The target was a DUF3240 domain-containing protein from Pseudomonadota, possibly a single domain of a longer chain. Its site was formed by two helices and the loops following them, where acidic side chains lay around a hydrophobic patch.

Target sequence: MSLVQLILVAPANLEETLAEYLLAHPEWGGAFTLLHVEGRGSREHALTPQEQVRGRVARTQFQVVLEADAASHLLAELKLAFPKRDVAWWLTPVLDFGRLA

The starting design was an 86-residue helical minibinder: STRELIEEVVRVLEEEGEREFAEKVRENAREGYLRTKRQVMFLVMGGYYRDGVSDRAFRRAIELFPEELQEEMREYMERVKEVRAQ

On the target, T17, E20, Y21 and A24 of one helix led into a loop bearing H25, P26, E27 and W28. The other helix contributed E77, L80 and A81, followed by F82 and P83. The binder faced this surface with helices 2, 3 and 5 and a connecting loop. All structures and binding outcomes here were model predictions, and experiments might show something different. Every swap was made in the binder, and each mutant was compared with the parent sequence, meaning the best design up to that point.

The first mutant, N28->A, shortened a helix 2 residue that lay against the target's P26. Predicted binding was essentially unchanged, and the parent sequence stayed. The alanine made no lasting contact, and the salt bridge from binder K24 to target E27 also disappeared, so neither interaction seemed essential.

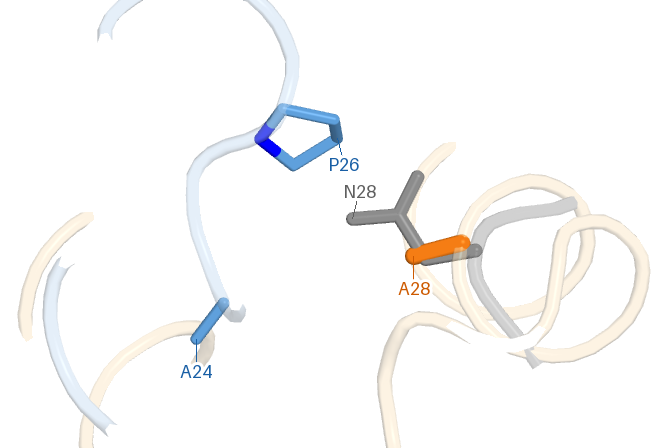
N28->A near target A24 and P26, with the old side chain in gray, the new one in orange and target residues in blue. Only one of the repeated predictions is pictured each time, with dashes for its possible hydrogen bonds; the description keeps to bonds found in a majority of the models.

R38->E, L43->M, E72->Q and Y76->L came together. R38 had formed a salt bridge with target E20, L43 had grazed A24 and H25, E72 had no regular partner, and Y76 had rested on L80 and A81. The result was a large predicted loss, with no reliable placement of the binder. An acid beside target E20 could have been repulsive, but no single swap could be blamed.

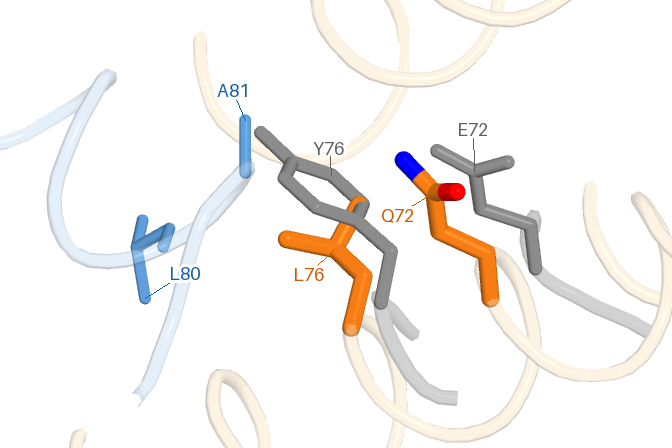
Y76->L and E72->Q, shown with target L80 and A81.

Another mutant combined F42->M, R50->Q, E72->L and R79->S. F42 had sat among target T17, E20, Y21 and F82, with a backbone hydrogen bond to H25. R50 had bridged target E27 and E77 beside W28, R79 had touched P83 and hydrogen-bonded to the L80 backbone, and E72 had been free. This was predicted to impair binding severely. The model could not settle on a complex, perhaps because several attachment points changed at once.

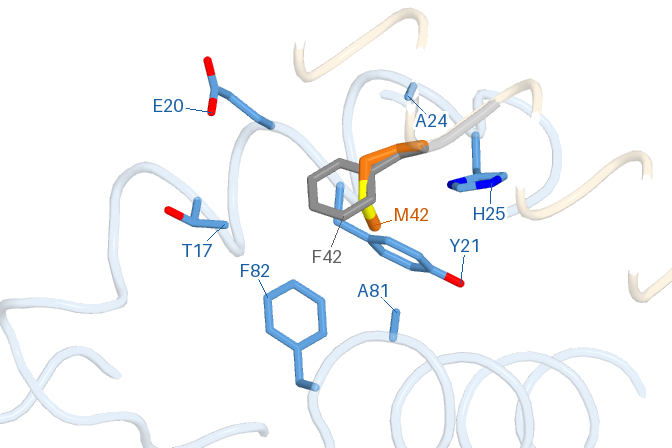
F42->M, overlaid on the parent's pose, with target T17, E20, Y21, A24, H25, A81 and F82.

R50->H changed only the helix 3 arginine that paired with target E27 and E77. It came out behind in the prediction. Histidine touched target W28, H73 and E77 and hydrogen-bonded to E77, while binder G46 gained a backbone hydrogen bond to E77 and Y49 reached A76. Both of the arginine's salt bridges were gone, however, and a shorter, mostly neutral side chain probably could not make up for them.

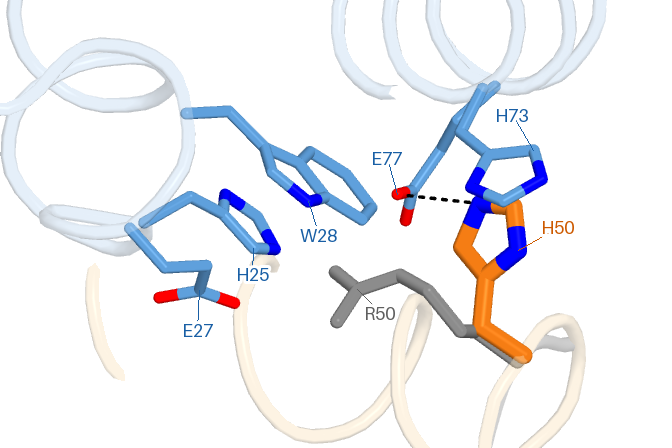
R50->H among target H25, E27, W28, H73 and E77.

Y33->Q replaced a loop tyrosine that leaned on target P26. The swap was predicted to be tolerated, with no advantage over the parent sequence. Glutamine kept the proline contact, suggesting that an aromatic ring was not required there.

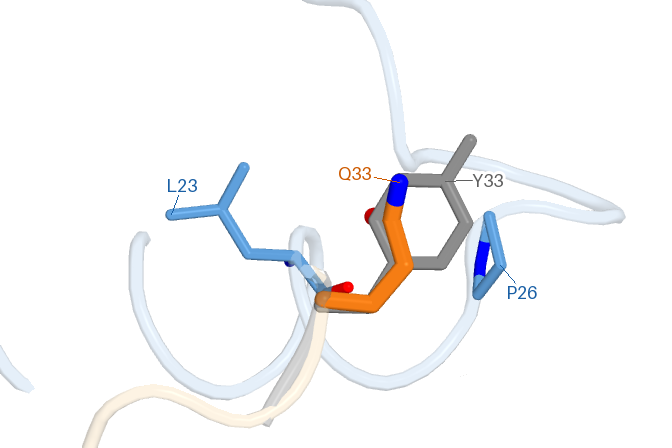
Y33->Q beside target L23 and P26.

In helix 3, Q39->R altered a residue lying across target E20 and A24. This mutant was expected to be a stronger binder and became the parent sequence. Arginine retained those contacts, reached L23 and formed a salt bridge with E20. Meanwhile binder R38 gave up its own bridge to E20, and N28 loosened from P26. Arginine probably suited this spot because its aliphatic stem could cover the target helix while its tip met the acid.

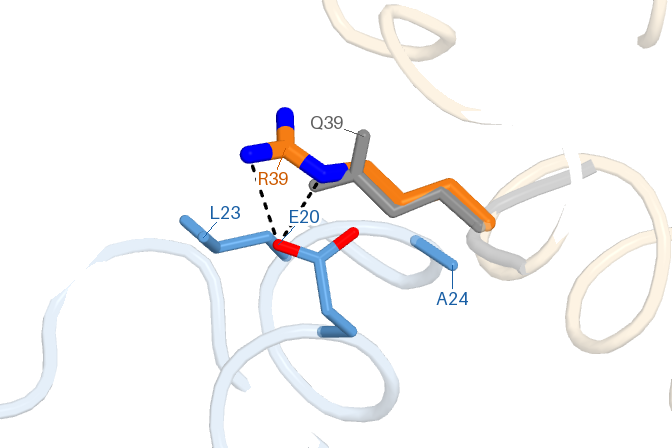
Q39->R with target E20, L23 and A24.

N28->A, R39->L, F42->L and V80->I were then tried on that background. N28 had only brushed target A24 and P26, and V80 had brushed L80, whereas R39 held the E20 salt bridge and F42 occupied the patch by Y21 and F82. The combination was predicted to be very damaging, and its binding mode was uncertain. The helix 3 swaps were the likelier causes, since they removed a charge pair and an aromatic ring.

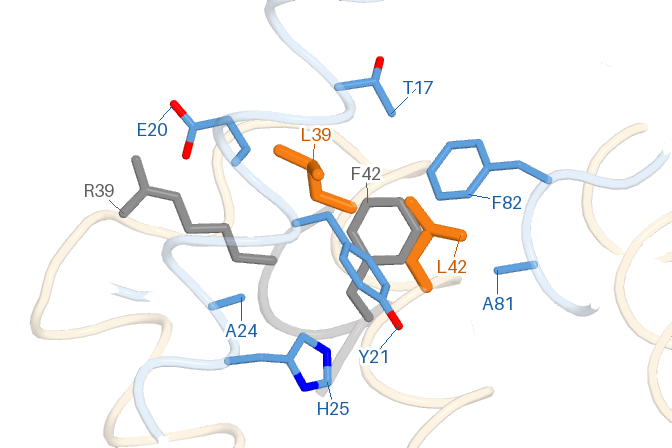
F42->L and R39->L with target T17, E20, Y21, A24, H25, A81 and F82.

The next set was Y33->R, F42->Y, Y49->F and D51->V. Y33 had contacted target P26, F42 the patch around Y21, and Y49 both E77 and L80, while D51 had no consistent contact. It came out far behind in the prediction. Most contacts survived, and F49 added target A76, but Y42 no longer touched T17 and binder K24 lost its bridge to E27. A hydroxyl may have fitted poorly at position 42, though these modest changes did not clearly explain so large a drop.

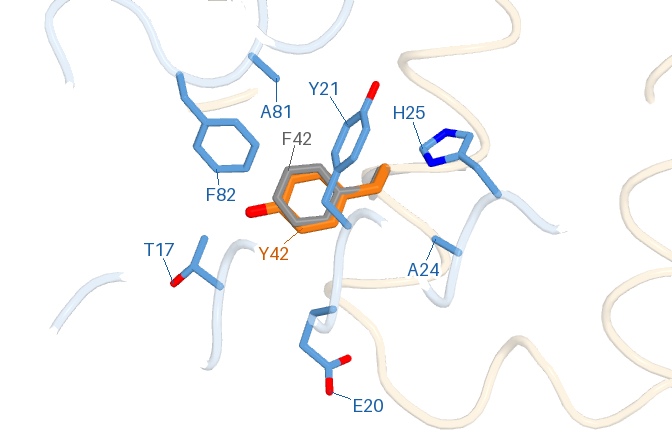
F42->Y with target T17, E20, Y21, A24, H25, A81 and F82.

F42->H exchanged just the ring nestled between target T17, E20, Y21 and F82. This alone brought a large predicted loss, and no dependable bound arrangement emerged. Histidine is smaller and more polar than phenylalanine, and presumably made a poor partner for the target's aromatic side chains.

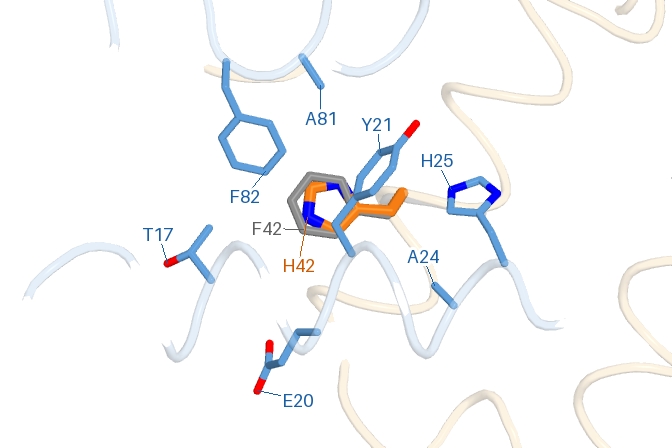
F42->H with target T17, E20, Y21, A24, H25, A81 and F82.

N28->D, L43->N, Y49->A and D51->G formed another group. N28 had been in slight contact with target A24 and P26, and L43 with A24 and H25; Y49 had covered E77 and L80, and D51 had no regular partner. Together they were predicted to improve binding, and all four passed into the new parent sequence.

N43 now hydrogen-bonded to the backbone of target A24, and D28 settled against P26, although close to the like charge of E27. A49 only skimmed target L80, and G51 stayed clear. Binder R50 drew closer to E27 and V80 to L80, while M45 left A81. The new hydrogen bond, or closer seating once the tyrosine was gone, might explain the predicted gain, but the contributions could not be separated.

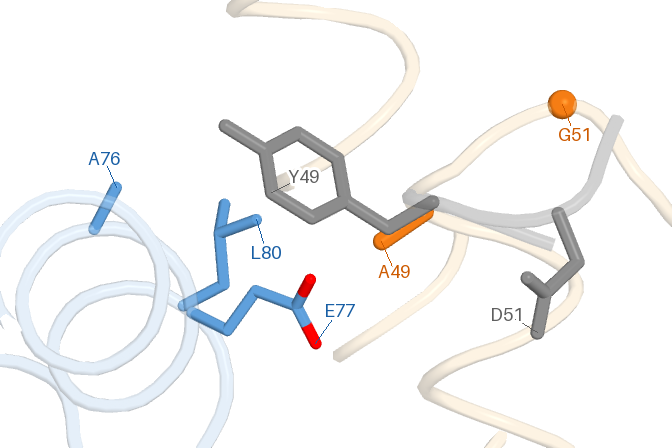
Y49->A and D51->G near target A76, E77 and L80.

R79->Y changed the helix 5 arginine that lay against target L80 and P83 and hydrogen-bonded to the L80 backbone. The mutant was expected to be a much weaker binder, and it could not be docked with any certainty. Arginine's flexible reach and hydrogen-bond donors probably suited the carbonyls exposed at the end of the target helix in a way that a rigid ring could not.

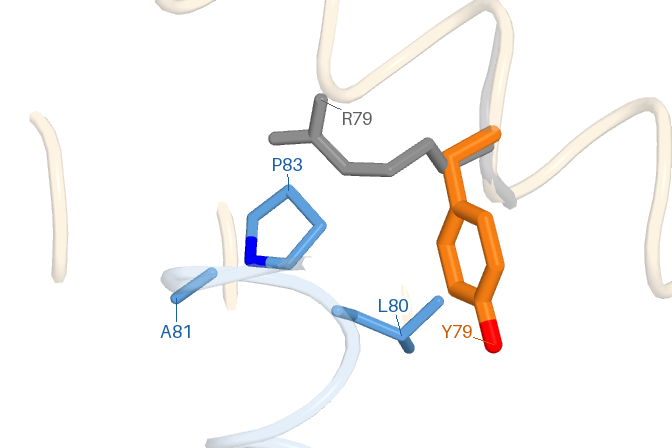
R79->Y, superimposed on the parent's pose, with target L80, A81 and P83.

R38->L removed a charge from a residue that still touched target E20. The prediction was about level, so R38 was retained. Leucine made the same contact, and with binder R39 supplying the salt bridge, a second positive charge was apparently unnecessary.

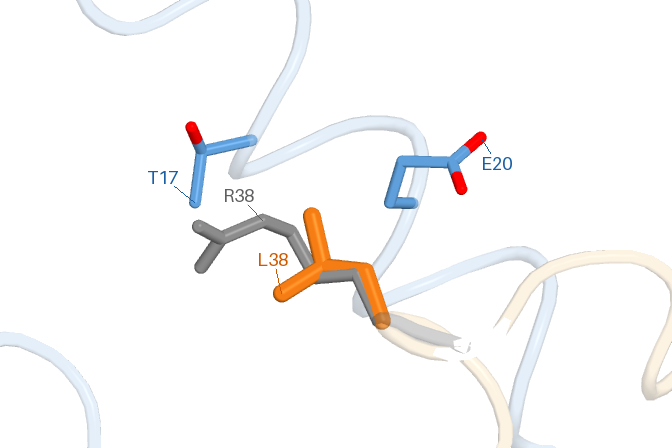
R38->L beside target T17 and E20.

Y33->T, R38->E, R39->F and R79->Y were introduced together. Y33 had by then been touching target P26 and G30, R38 and R39 had both met E20, with R39 also covering L23 and A24, and R79 had held L80 and P83. Binding was predicted to suffer badly, and no trustworthy complex was found. R79->Y could have sufficed, given its effect alone, and trading the arginines near target E20 for an acid and a ring may have added to it.

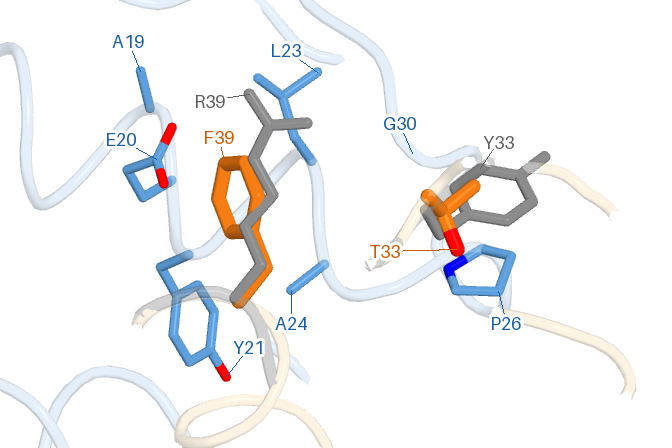
R39->F and Y33->T, overlaid on the parent's pose, with target A19, E20, Y21, L23, A24, P26 and G30.

A further mutant carried T36->H, F42->Q, Y76->Q and R79->L. T36 had hydrogen-bonded to target E20, F42 had filled the patch by Y21 and F82, Y76 had covered L80 and A81, and R79 had bound the L80 backbone. The predicted loss was again large, leaving the binder's position unresolved. Positions 42 and 79 had each been sensitive alone, so little could be concluded about T36 or Y76.

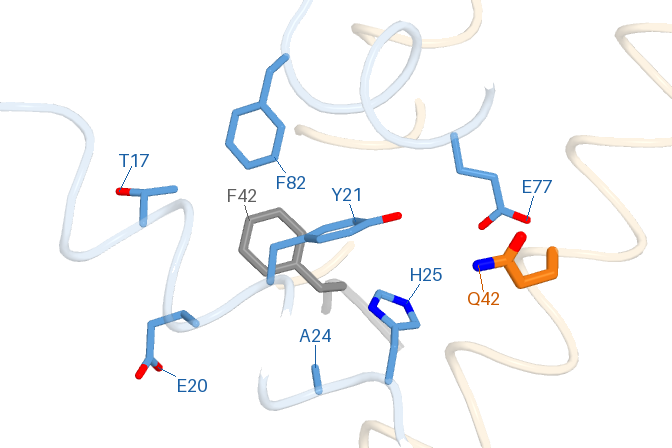
F42->Q, placed on the parent's pose, with target T17, E20, Y21, A24, H25, E77 and F82.

Y33->R was also made by itself, replacing the ring that spanned target P26 and G30. It was predicted to impair binding. Arginine kept P26 but lost G30, and binder D28 was no longer close to target E27, a relief that evidently did not compensate. Since glutamine had been tolerated in an earlier parent, the cause may have been the added charge or the loss of the newer G30 contact.

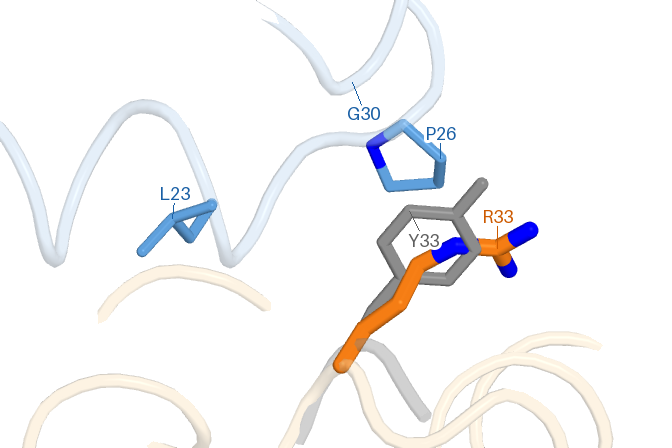
Y33->R near target L23, P26 and G30.

K24->E reversed the charge of the helix 2 lysine paired with target E27. The mutant fell far behind in the prediction and had no well-defined binding mode. That bridge had vanished harmlessly with N28->A, so repulsion was the likelier explanation, especially with binder D28 already near the same glutamate.

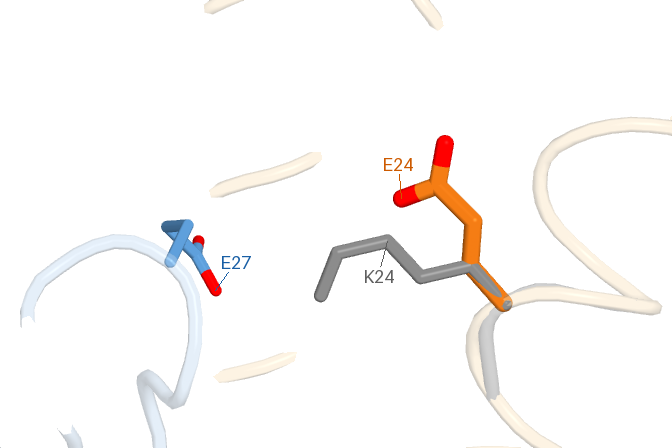
K24->E, superimposed on the parent's pose, with target E27.

F42->L, on its own, put an aliphatic side chain where the ring had met target T17, E20, Y21 and F82. It was predicted to be strongly damaging. Leucine touched E20, Y21 and A24 and kept the backbone hydrogen bond to H25, but lost T17 and F82, while binder T36 lost its hydrogen bond to E20. Hydrophobicity alone seemed insufficient, as leucine did not span the patch.

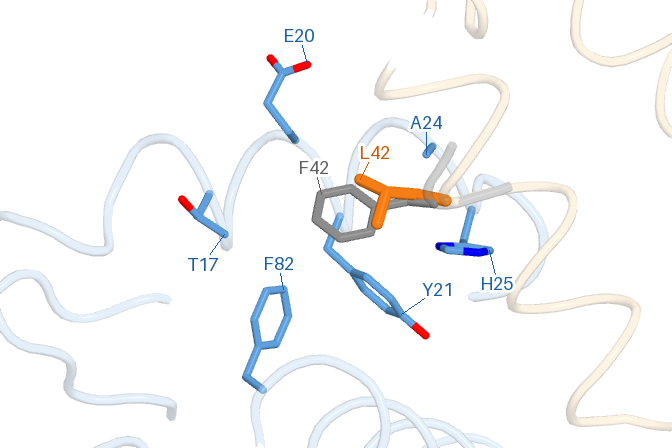
F42->L with target T17, E20, Y21, A24, H25 and F82.

The best design overall carried Q39->R together with N28->D, L43->N, Y49->A and D51->G. It had a confidently modelled interface and was expected to be a much stronger binder than the starting design.

Final sequence: STRELIEEVVRVLEEEGEREFAEKVREDAREGYLRTKRRVMFNVMGGYARGGVSDRAFRRAIELFPEELQEEMREYMERVKEVRAQ

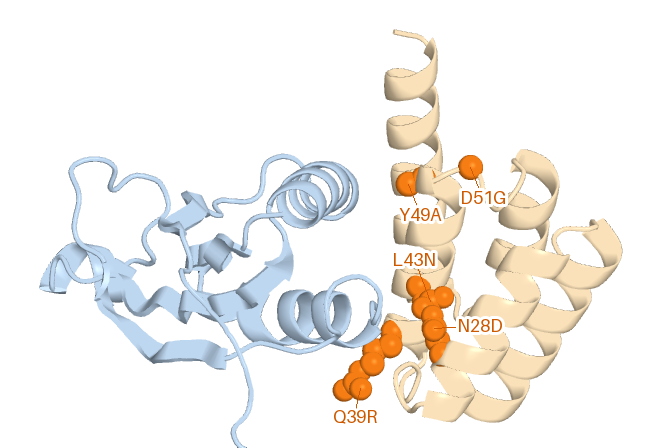
The final complex, with the target in pale blue, the binder in pale orange and side chains differing from the start as orange spheres.

For this target, the predictions favored phenylalanine at binder position 42, reaching across target T17, Y21 and F82. Histidine and leucine each brought large predicted losses there, as did every combination that replaced it. They also favored arginine at 39 for target E20, at 50 for E27 and E77, and at 79 for the L80 backbone and P83. Binder T36, N43, Y76 and V80 supplied further hydrogen bonds and nonpolar contact, though none was tested alone.

There was more latitude at the binder's edges, where position 28 had accepted alanine, 33 glutamine and 38 leucine, and the best design did without a large side chain at 49. The predictions argued against an acid at 24 facing target E27, arginine at 33, histidine at 50 and tyrosine at 79. Overall, they favored a well-fitted, nonpolar aromatic ring at the center, surrounded by long basic side chains that met the target's glutamates and exposed backbone.